# Sequential Substitutions in an Antibody Fv Against a Clostridial DUF3502 Domain-Containing Protein

The target is a DUF3502 domain-containing protein from Clostridia, and the binder is an antibody Fv whose heavy (H:) and light (L:) chains are each numbered sequentially.

Target sequence: MSIGCIPQKDLGFSFDMTPVQTEYAQMQAVEQEYFNPITNGLVEYDEAIDEALKKLDEAGIDCFLEEYQKQFNAFYESKNK

Starting design: VH: QVQLVQSGAEVKKPGSSVKVSCKASGGSINNFIISWVRQAPGQGLEWMGWIFRPFGRTNYAQKFQGRVIITADESSNTAYMELNSLKSEDTAVYYCAKKFDFDIIEFFLGLGGPLDIWGQGTMVTVSS VL: DIVLTQTPLSLPVSLGDQASISCRSSQSLNIRYANTPLHWYLQKPGQSPKLLIYKVSNRDSGVPDRFSGSGSGTDFTLKISRVEAEDLGVYFCSQGLPGYILTFGAGTKLELK

Every structure and every change in binding reported here is computed, by a model that scores predicted interfaces; none is measured.

## 1. H:F102Y/H:L109W/L:R32K

The first variant combines two CDR-H3 substitutions, H:F102Y and H:L109W, with L:R32K in CDR-L1. Our model suggests that the combination strongly hinders recognition of the target, so the starting design remains the running best. There, H:F102 lies lightly against target G4 and C5, and H:L109 sits in a nonpolar patch of target F35, Y45 and I49. L:R32 forms salt bridges with target D46 and D50, a side-chain hydrogen bond to the D46 backbone, and a backbone hydrogen bond to Y45. The model finds no reliable placement for the three new residues. Lysine keeps the positive charge but lacks arginine's guanidinium, which may matter here; the test does not separate the three effects.

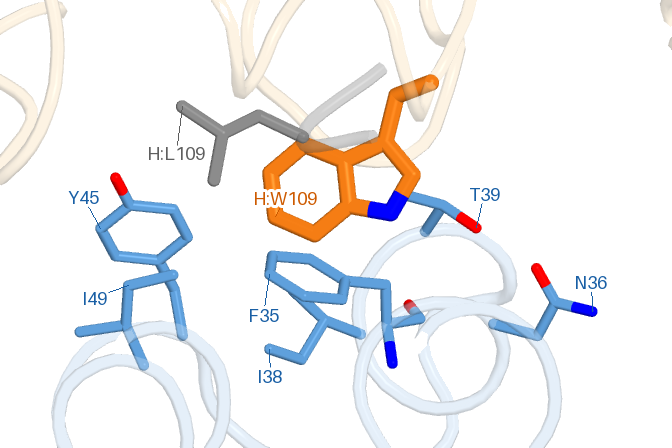
Close-up of H:L109W laid onto the earlier design's pose, with the old side chain gray, the new one orange and target residues including F35, Y45 and I49 blue. In every panel, a dashed line is a polar contact in that particular model; only those that persist from model to model count as bonds in the text.

## 2. H:F108E/L:I31Y

This variant pairs H:F108E in CDR-H3 with L:I31Y in CDR-L1. The predicted call is a large reduction in binding, and the running best stands. H:F108 fills a largely nonpolar pocket formed by target M27, F35 and L56, with the acidic E31 at its edge. L:I31 rests on target Y45. Neither replacement receives a trustworthy pose. A likely contributor is the glutamate, which would bring negative charge into a greasy pocket and close to target E31, though the share owed to L:I31Y is unknown.

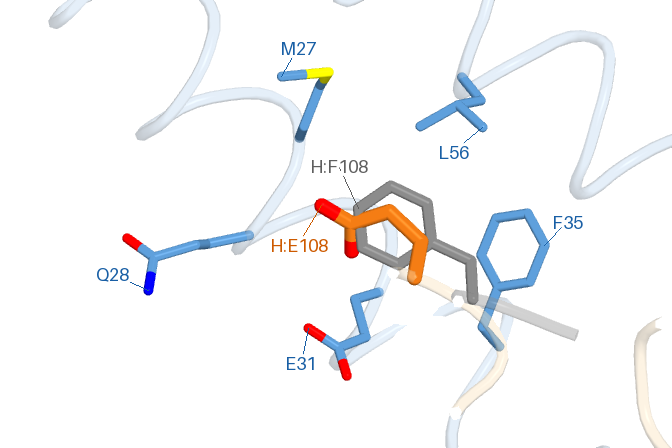
Close-up of H:F108E, with target M27, Q28, E31, F35 and L56 drawn.

## 3. H:F100V

A single CDR-H3 substitution, H:F100V, is tested alone. Its predicted effect on target engagement is an improvement relative to the running best, and it is carried forward. H:F100 only grazes target Q8, and the smaller V100 makes no steady contact at all. Elsewhere, H:L109 loses its contact with target I49. The listed contacts therefore do not explain the gain; at most, they suggest that a large aromatic side chain is not essential at this position.

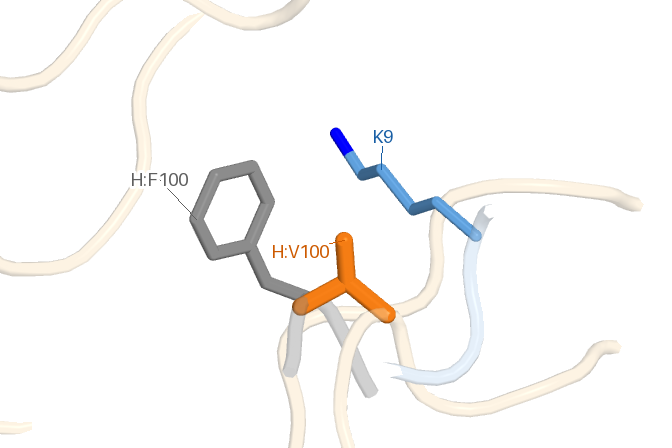
Close-up of H:F100V, with target K9 drawn.

## 4. H:N31H/H:F55Y

Two heavy-chain loops change here, through H:N31H in CDR-H1 and H:F55Y in CDR-H2. The predicted affinity class is compromised, and by a wide margin, so the H:F100V design remains the running best. In that design, H:N31 makes a backbone hydrogen bond to target Q8, and its side chain bonds to the backbone of F13. H:F55 lies against target M17 and Y24. The model cannot place either new side chain with confidence. The tyrosine hydroxyl may be unwelcome in a mainly nonpolar contact, but the loss could equally come from histidine, which is bulkier than asparagine.

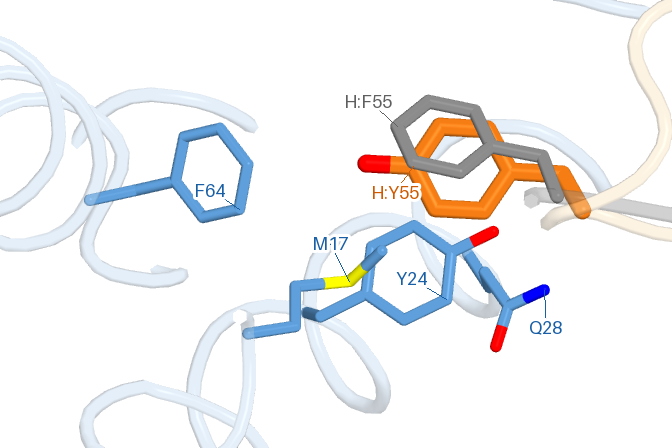
Close-up of H:F55Y laid onto the earlier design's pose, with target M17, Y24, Q28 and F64 drawn.

## 5. L:D60G

The next variant carries only L:D60G, in CDR-L2. Our model suggests that this substitution does not appreciably affect recognition of the target, and the running best is retained. Neither the aspartate nor the glycine makes a steady contact with the target. The plain inference is that this position lies outside the working interface, so removing its charge costs little and gains little.

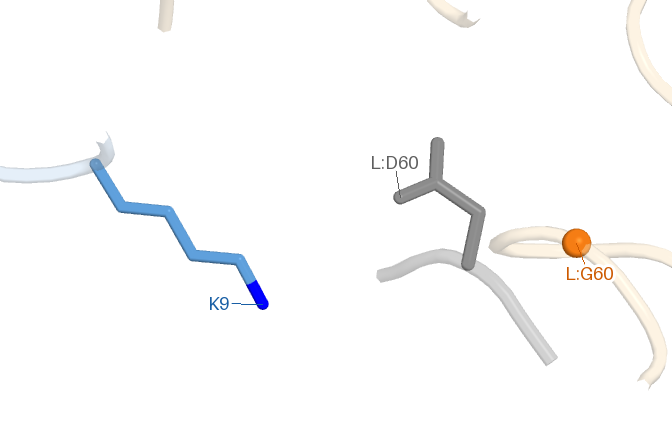
Close-up of L:D60G, with target K9 drawn.

## 6. H:D103N/L:R32G

Here H:D103N in CDR-H3 is joined to L:R32G in CDR-L1. The predicted call is sharply reduced binding, and the running best is unchanged. H:D103 touches target G4 and C5, and its side chain hydrogen-bonds to the C5 backbone. L:R32 still holds target Y45, D46 and D50 as before. Neither replacement is placed reliably. Glycine has no side chain with which to answer the two target acids, which probably accounts for part of the loss; the contribution of the asparagine cannot be isolated.

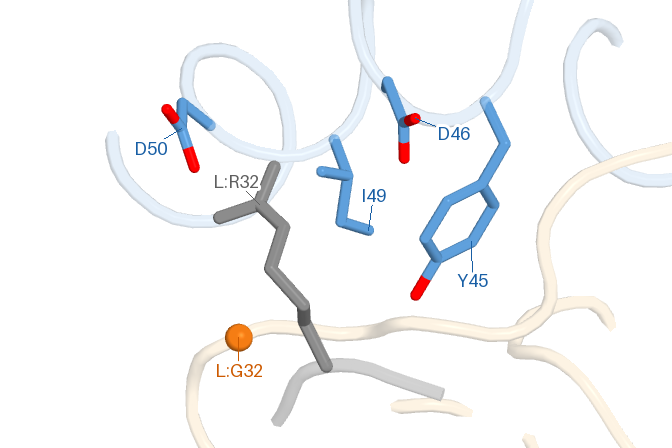
Close-up of L:R32G, with target Y45, D46, I49 and D50 drawn.

## 7. L:R32D

Now L:R32D is made alone. Its predicted effect on target engagement is a large reduction relative to the running best, which therefore stands. The arginine's salt bridges to target D46 and D50 cannot be formed by an aspartate, and the model has no dependable pose for the new residue. Placing a negative charge beside two target acids should be repulsive. With no other substitution present, this result ties the predicted loss directly to position 32.

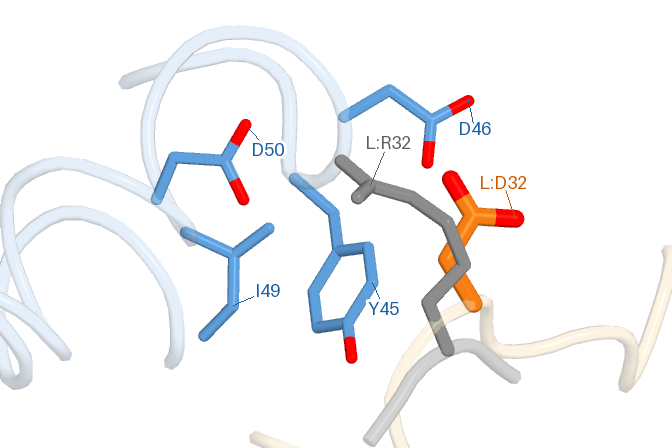
Close-up of L:R32D, with target Y45, D46, I49 and D50 drawn.

## 8. H:V100E/H:I104P/L:I101W

This variant joins two CDR-H3 substitutions, H:V100E and H:I104P, to L:I101W in CDR-L3. The predicted affinity class is compromised, though less severely than in the large losses above, and the running best is kept. Positions H:100 and L:101 lack steady target contacts before and after. H:I104 initially shares a backbone-to-backbone hydrogen bond with target G4 and sits against G4, M27, I61 and F64; P104 keeps only a contact with L65. H:R57 regains target E31 and H:L109 regains I49, but H:L109 loses F35 and H:I105 loses I61. Proline has no backbone N–H to donate and a smaller nonpolar surface, a plausible but unisolated cause.

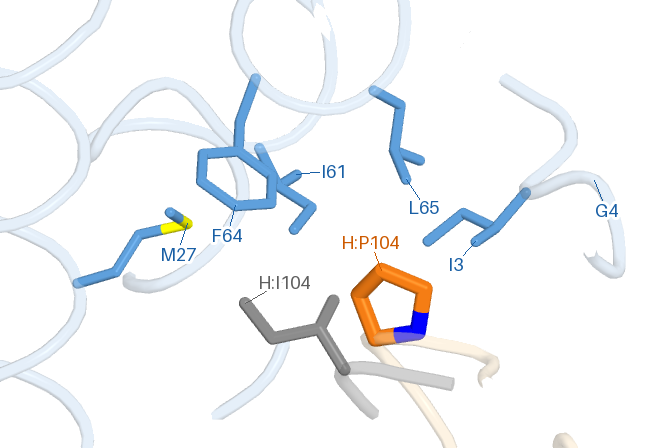
Close-up of H:I104P, with target I3, G4, M27, I61, F64 and L65 drawn.

## 9. H:F102Y/H:D103Y/L:Y33D

Three substitutions are combined, H:F102Y and H:D103Y in CDR-H3 and L:Y33D in CDR-L1. Our model suggests that together they strongly hinder recognition of the target, leaving the running best in place. H:F102 pairs backbone to backbone with target I6 and also touches its side chain, while H:D103 bonds to the C5 backbone. L:Y33 covers target I49, D50 and L53 and hydrogen-bonds to D50. All three replacements lack a confident placement. L:Y33D would set an acid near target D50 and give up aromatic surface, but its effect is not separated from the other two.

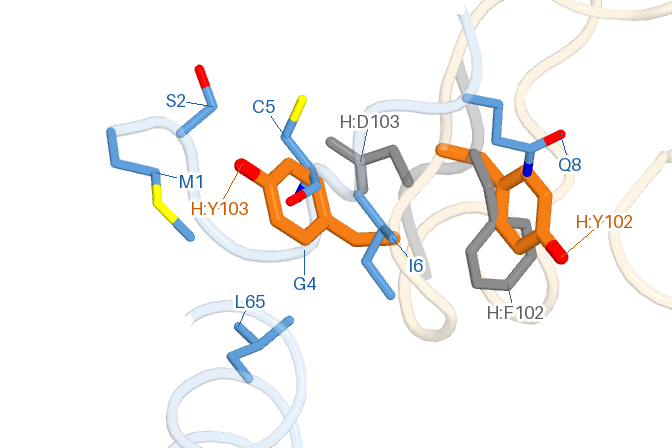
Close-up of H:F102Y/H:D103Y laid onto the earlier design's pose, with target residues including M1, S2, C5, I6 and Q8 drawn.

## 10. H:P54L/L:L102Y

This pair consists of H:P54L in CDR-H2 and L:L102Y in CDR-L3. The predicted call is enhanced binding, and both substitutions are carried forward. H:P54 makes only glancing contact with target M17 and Y24, whereas L54 settles against F15 and M17. H:F55 and H:F102 also gain backbone hydrogen bonds, to target Y24 and Q8 respectively. L:102 has no steady contact in either form. Leucine's larger, more flexible nonpolar side chain offers a reasonable explanation, although the pair is never split.

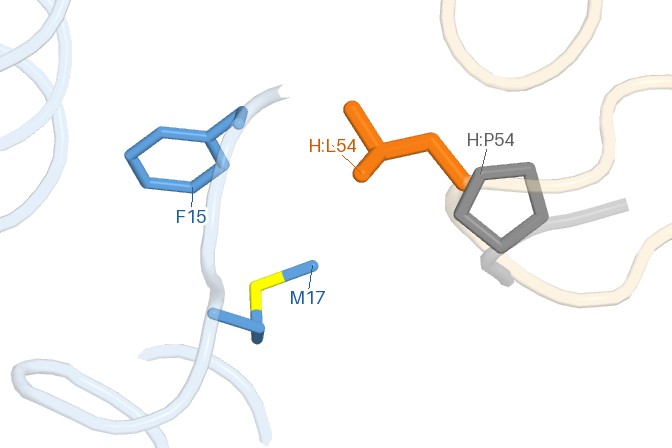
Close-up of H:P54L, with target F15 and M17 drawn.

## 11. H:F108W

Position H:108 in CDR-H3 is revisited with H:F108W alone. The predicted effect on target engagement is a large reduction relative to the running best, which is retained. Tryptophan still meets target M27, E31, F35 and L56, exactly the residues phenylalanine meets. What disappears lies elsewhere: backbone hydrogen bonds from H:N31 and H:F102 to target Q8, and the H:D103 bond to the C5 backbone. New contacts from H:L109 to I49 and L:Y33 to M1 do not compensate. The bulkier indole may disturb the surrounding fit.

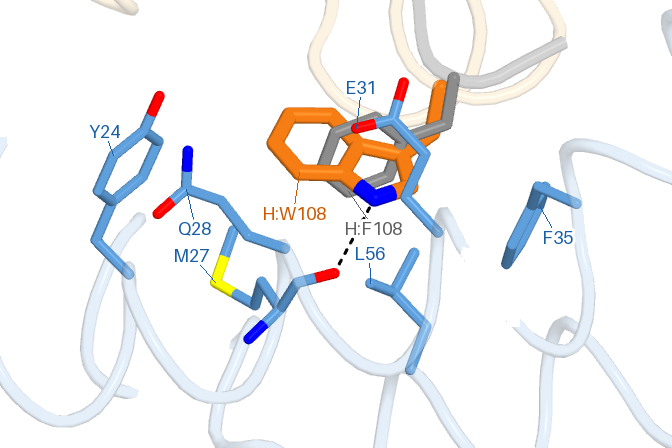
Close-up of H:F108W, with target Y24, M27, Q28, E31, F35 and L56 drawn.

## 12. H:D101N/H:D103H

Two CDR-H3 acids are replaced together, through H:D101N and H:D103H. The predicted affinity class is severely compromised, and the running best does not change. H:D101 makes a backbone hydrogen bond to target Q8. H:D103 hydrogen-bonds to S2 and to the C5 backbone, and touches G4 and C5. Neither new residue is posed with confidence. Both substitutions remove a negative charge near the target's N-terminal segment, which may be the common fault, but the pair cannot say which position matters more.

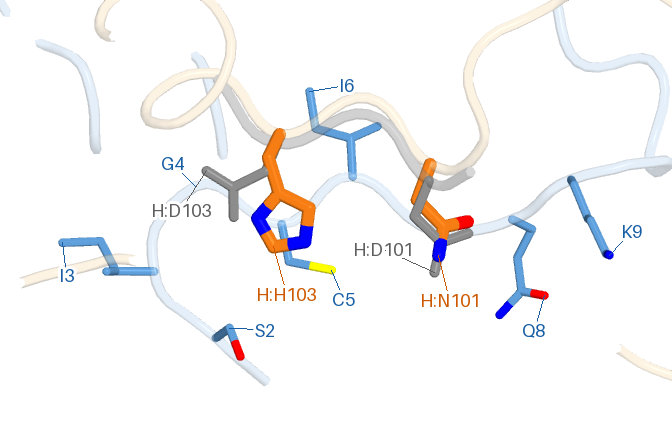
Close-up of H:D101N/H:D103H, with target residues including S2, G4, C5, Q8 and K9 drawn.

## 13. H:V100F/H:F108Y

Both substitutions fall in CDR-H3: H:V100F restores the starting residue, and H:F108Y makes a smaller aromatic change than tryptophan. Our model suggests that the pair enhances recognition of the target, and it becomes the running best. F100 grazes target Q8, much as V100 grazed Q8 and K9. Y108 keeps all four contacts, with M27, E31, F35 and L56. H:E106 gains a hydrogen bond to S2, while H:I105 loses L56. Tyrosine retains the aromatic ring at nearly the same size, which fits the preserved contacts; which substitution brings the gain is unresolved.

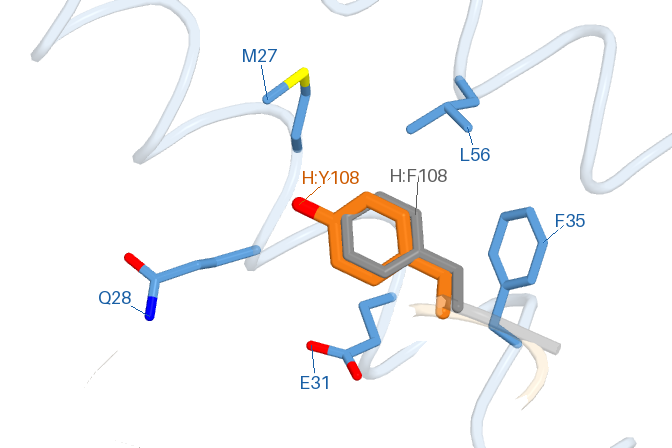
Close-up of H:F108Y, with target M27, Q28, E31, F35 and L56 drawn.

## 14. H:D103T/L:R32L/L:Y100R

This variant spans both chains, with H:D103T in CDR-H3, L:R32L in CDR-L1 and L:Y100R in CDR-L3. The predicted call is greatly reduced binding, so the running best holds. H:D103 contacts and hydrogen-bonds to target S2, L:R32 keeps its salt bridges to D46 and D50, and L:Y100 hydrogen-bonds to E31 and rests on T39. None of the replacements is placed dependably. Leucine is uncharged and cannot pair with the target acids, a likely part of the loss, while the other two effects remain entangled with it.

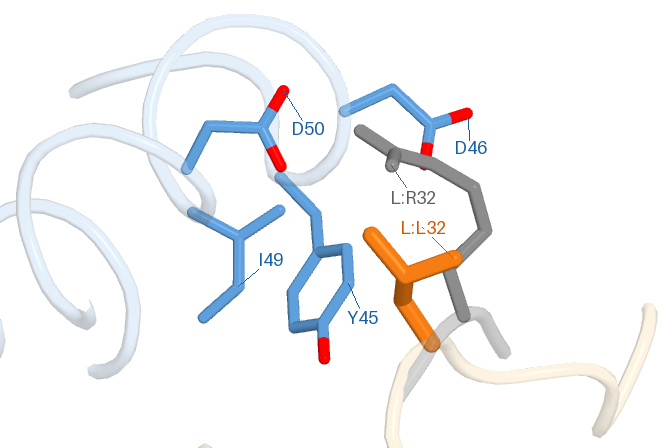
Close-up of L:R32L laid onto the earlier design's pose, with target Y45, D46, I49 and D50 drawn.

## 15. H:G26Y/H:G27V/H:G56D

Three heavy-chain glycines are replaced, by H:G26Y and H:G27V in CDR-H1 and H:G56D in CDR-H2. The predicted effect on target engagement is an improvement relative to the running best, and all three are carried forward. G26 gives up a backbone-to-backbone hydrogen bond with target G12, and Y26 instead skims Q8 through L11. V27 lightly meets D10 and L11, and position 56 has no steady contact either way. H:N31 gains a hydrogen bond to D10, and H:D101 gains one to S2 and a contact with G4. Against this, H:L54 loses M17, H:D103 loses its bond to S2, and H:I105 loses I61. The added side chains may help settle the loops, but no single substitution can be credited.

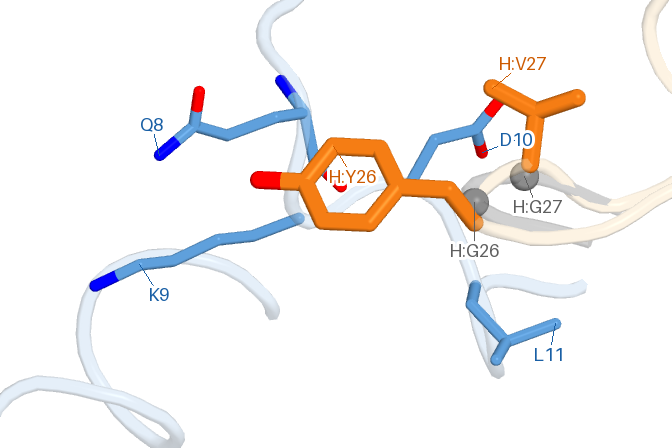
Close-up of H:G26Y/H:G27V, with the old binder laid onto the new pose and target Q8, K9, D10 and L11 drawn.

## Final design

The last variant is the best design overall, and its predicted binding is far better than that of the starting design.

Final design: VH: QVQLVQSGAEVKKPGSSVKVSCKASYVSINNFIISWVRQAPGQGLEWMGWIFRLFDRTNYAQKFQGRVIITADESSNTAYMELNSLKSEDTAVYYCAKKFDFDIIEFYLGLGGPLDIWGQGTMVTVSS VL: DIVLTQTPLSLPVSLGDQASISCRSSQSLNIRYANTPLHWYLQKPGQSPKLLIYKVSNRDSGVPDRFSGSGSGTDFTLKISRVEAEDLGVYFCSQGLPGYIYTFGAGTKLELK

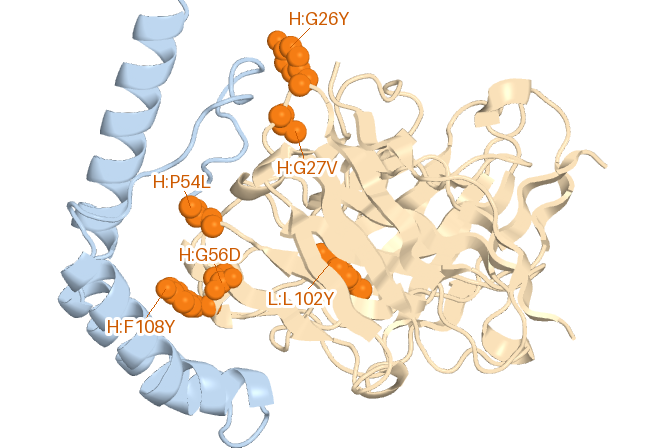
The whole final complex, with the target pale blue, the binder pale orange and the side chains that differ from the start shown as orange spheres.

## What this target favors in a binder

The clearest preference is for arginine at L:32, facing target D46 and D50. Aspartate alone is predicted to be highly damaging, and lysine, glycine and leucine all appear in strongly weakened combinations. Positive charge alone may therefore not suffice, though lysine is never tested by itself.

At H:108, the pocket of target M27, E31, F35 and L56 favors a single-ring aromatic. Phenylalanine and tyrosine both serve; tryptophan alone is strongly disfavored, and glutamate fares badly in a pair. Nearby, the predictions favor keeping nonpolar H:I104 against target I61, F64 and L65, and H:L109 against F35 and Y45, although their replacements are tested only in combinations.

Along the target's N-terminal segment, the aspartates at H:101 and H:103 are best kept. Asparagine, tyrosine, histidine and threonine at H:103 all occur in strongly weakened variants, but never alone. L:Y33, which reaches I49, D50 and L53, merits similar caution.

In CDR-H2, the predictions favor leucine at H:54 and support retaining phenylalanine at H:55. The CDR-H1 changes at H:26 and H:27 are worth keeping as a group with H:G56D. L:D60 is tolerant, and H:100 accepts valine or phenylalanine depending on context. Above all, the predictions advise against placing acids beside target D46 and D50, or forcing extra bulk into the H:108 pocket.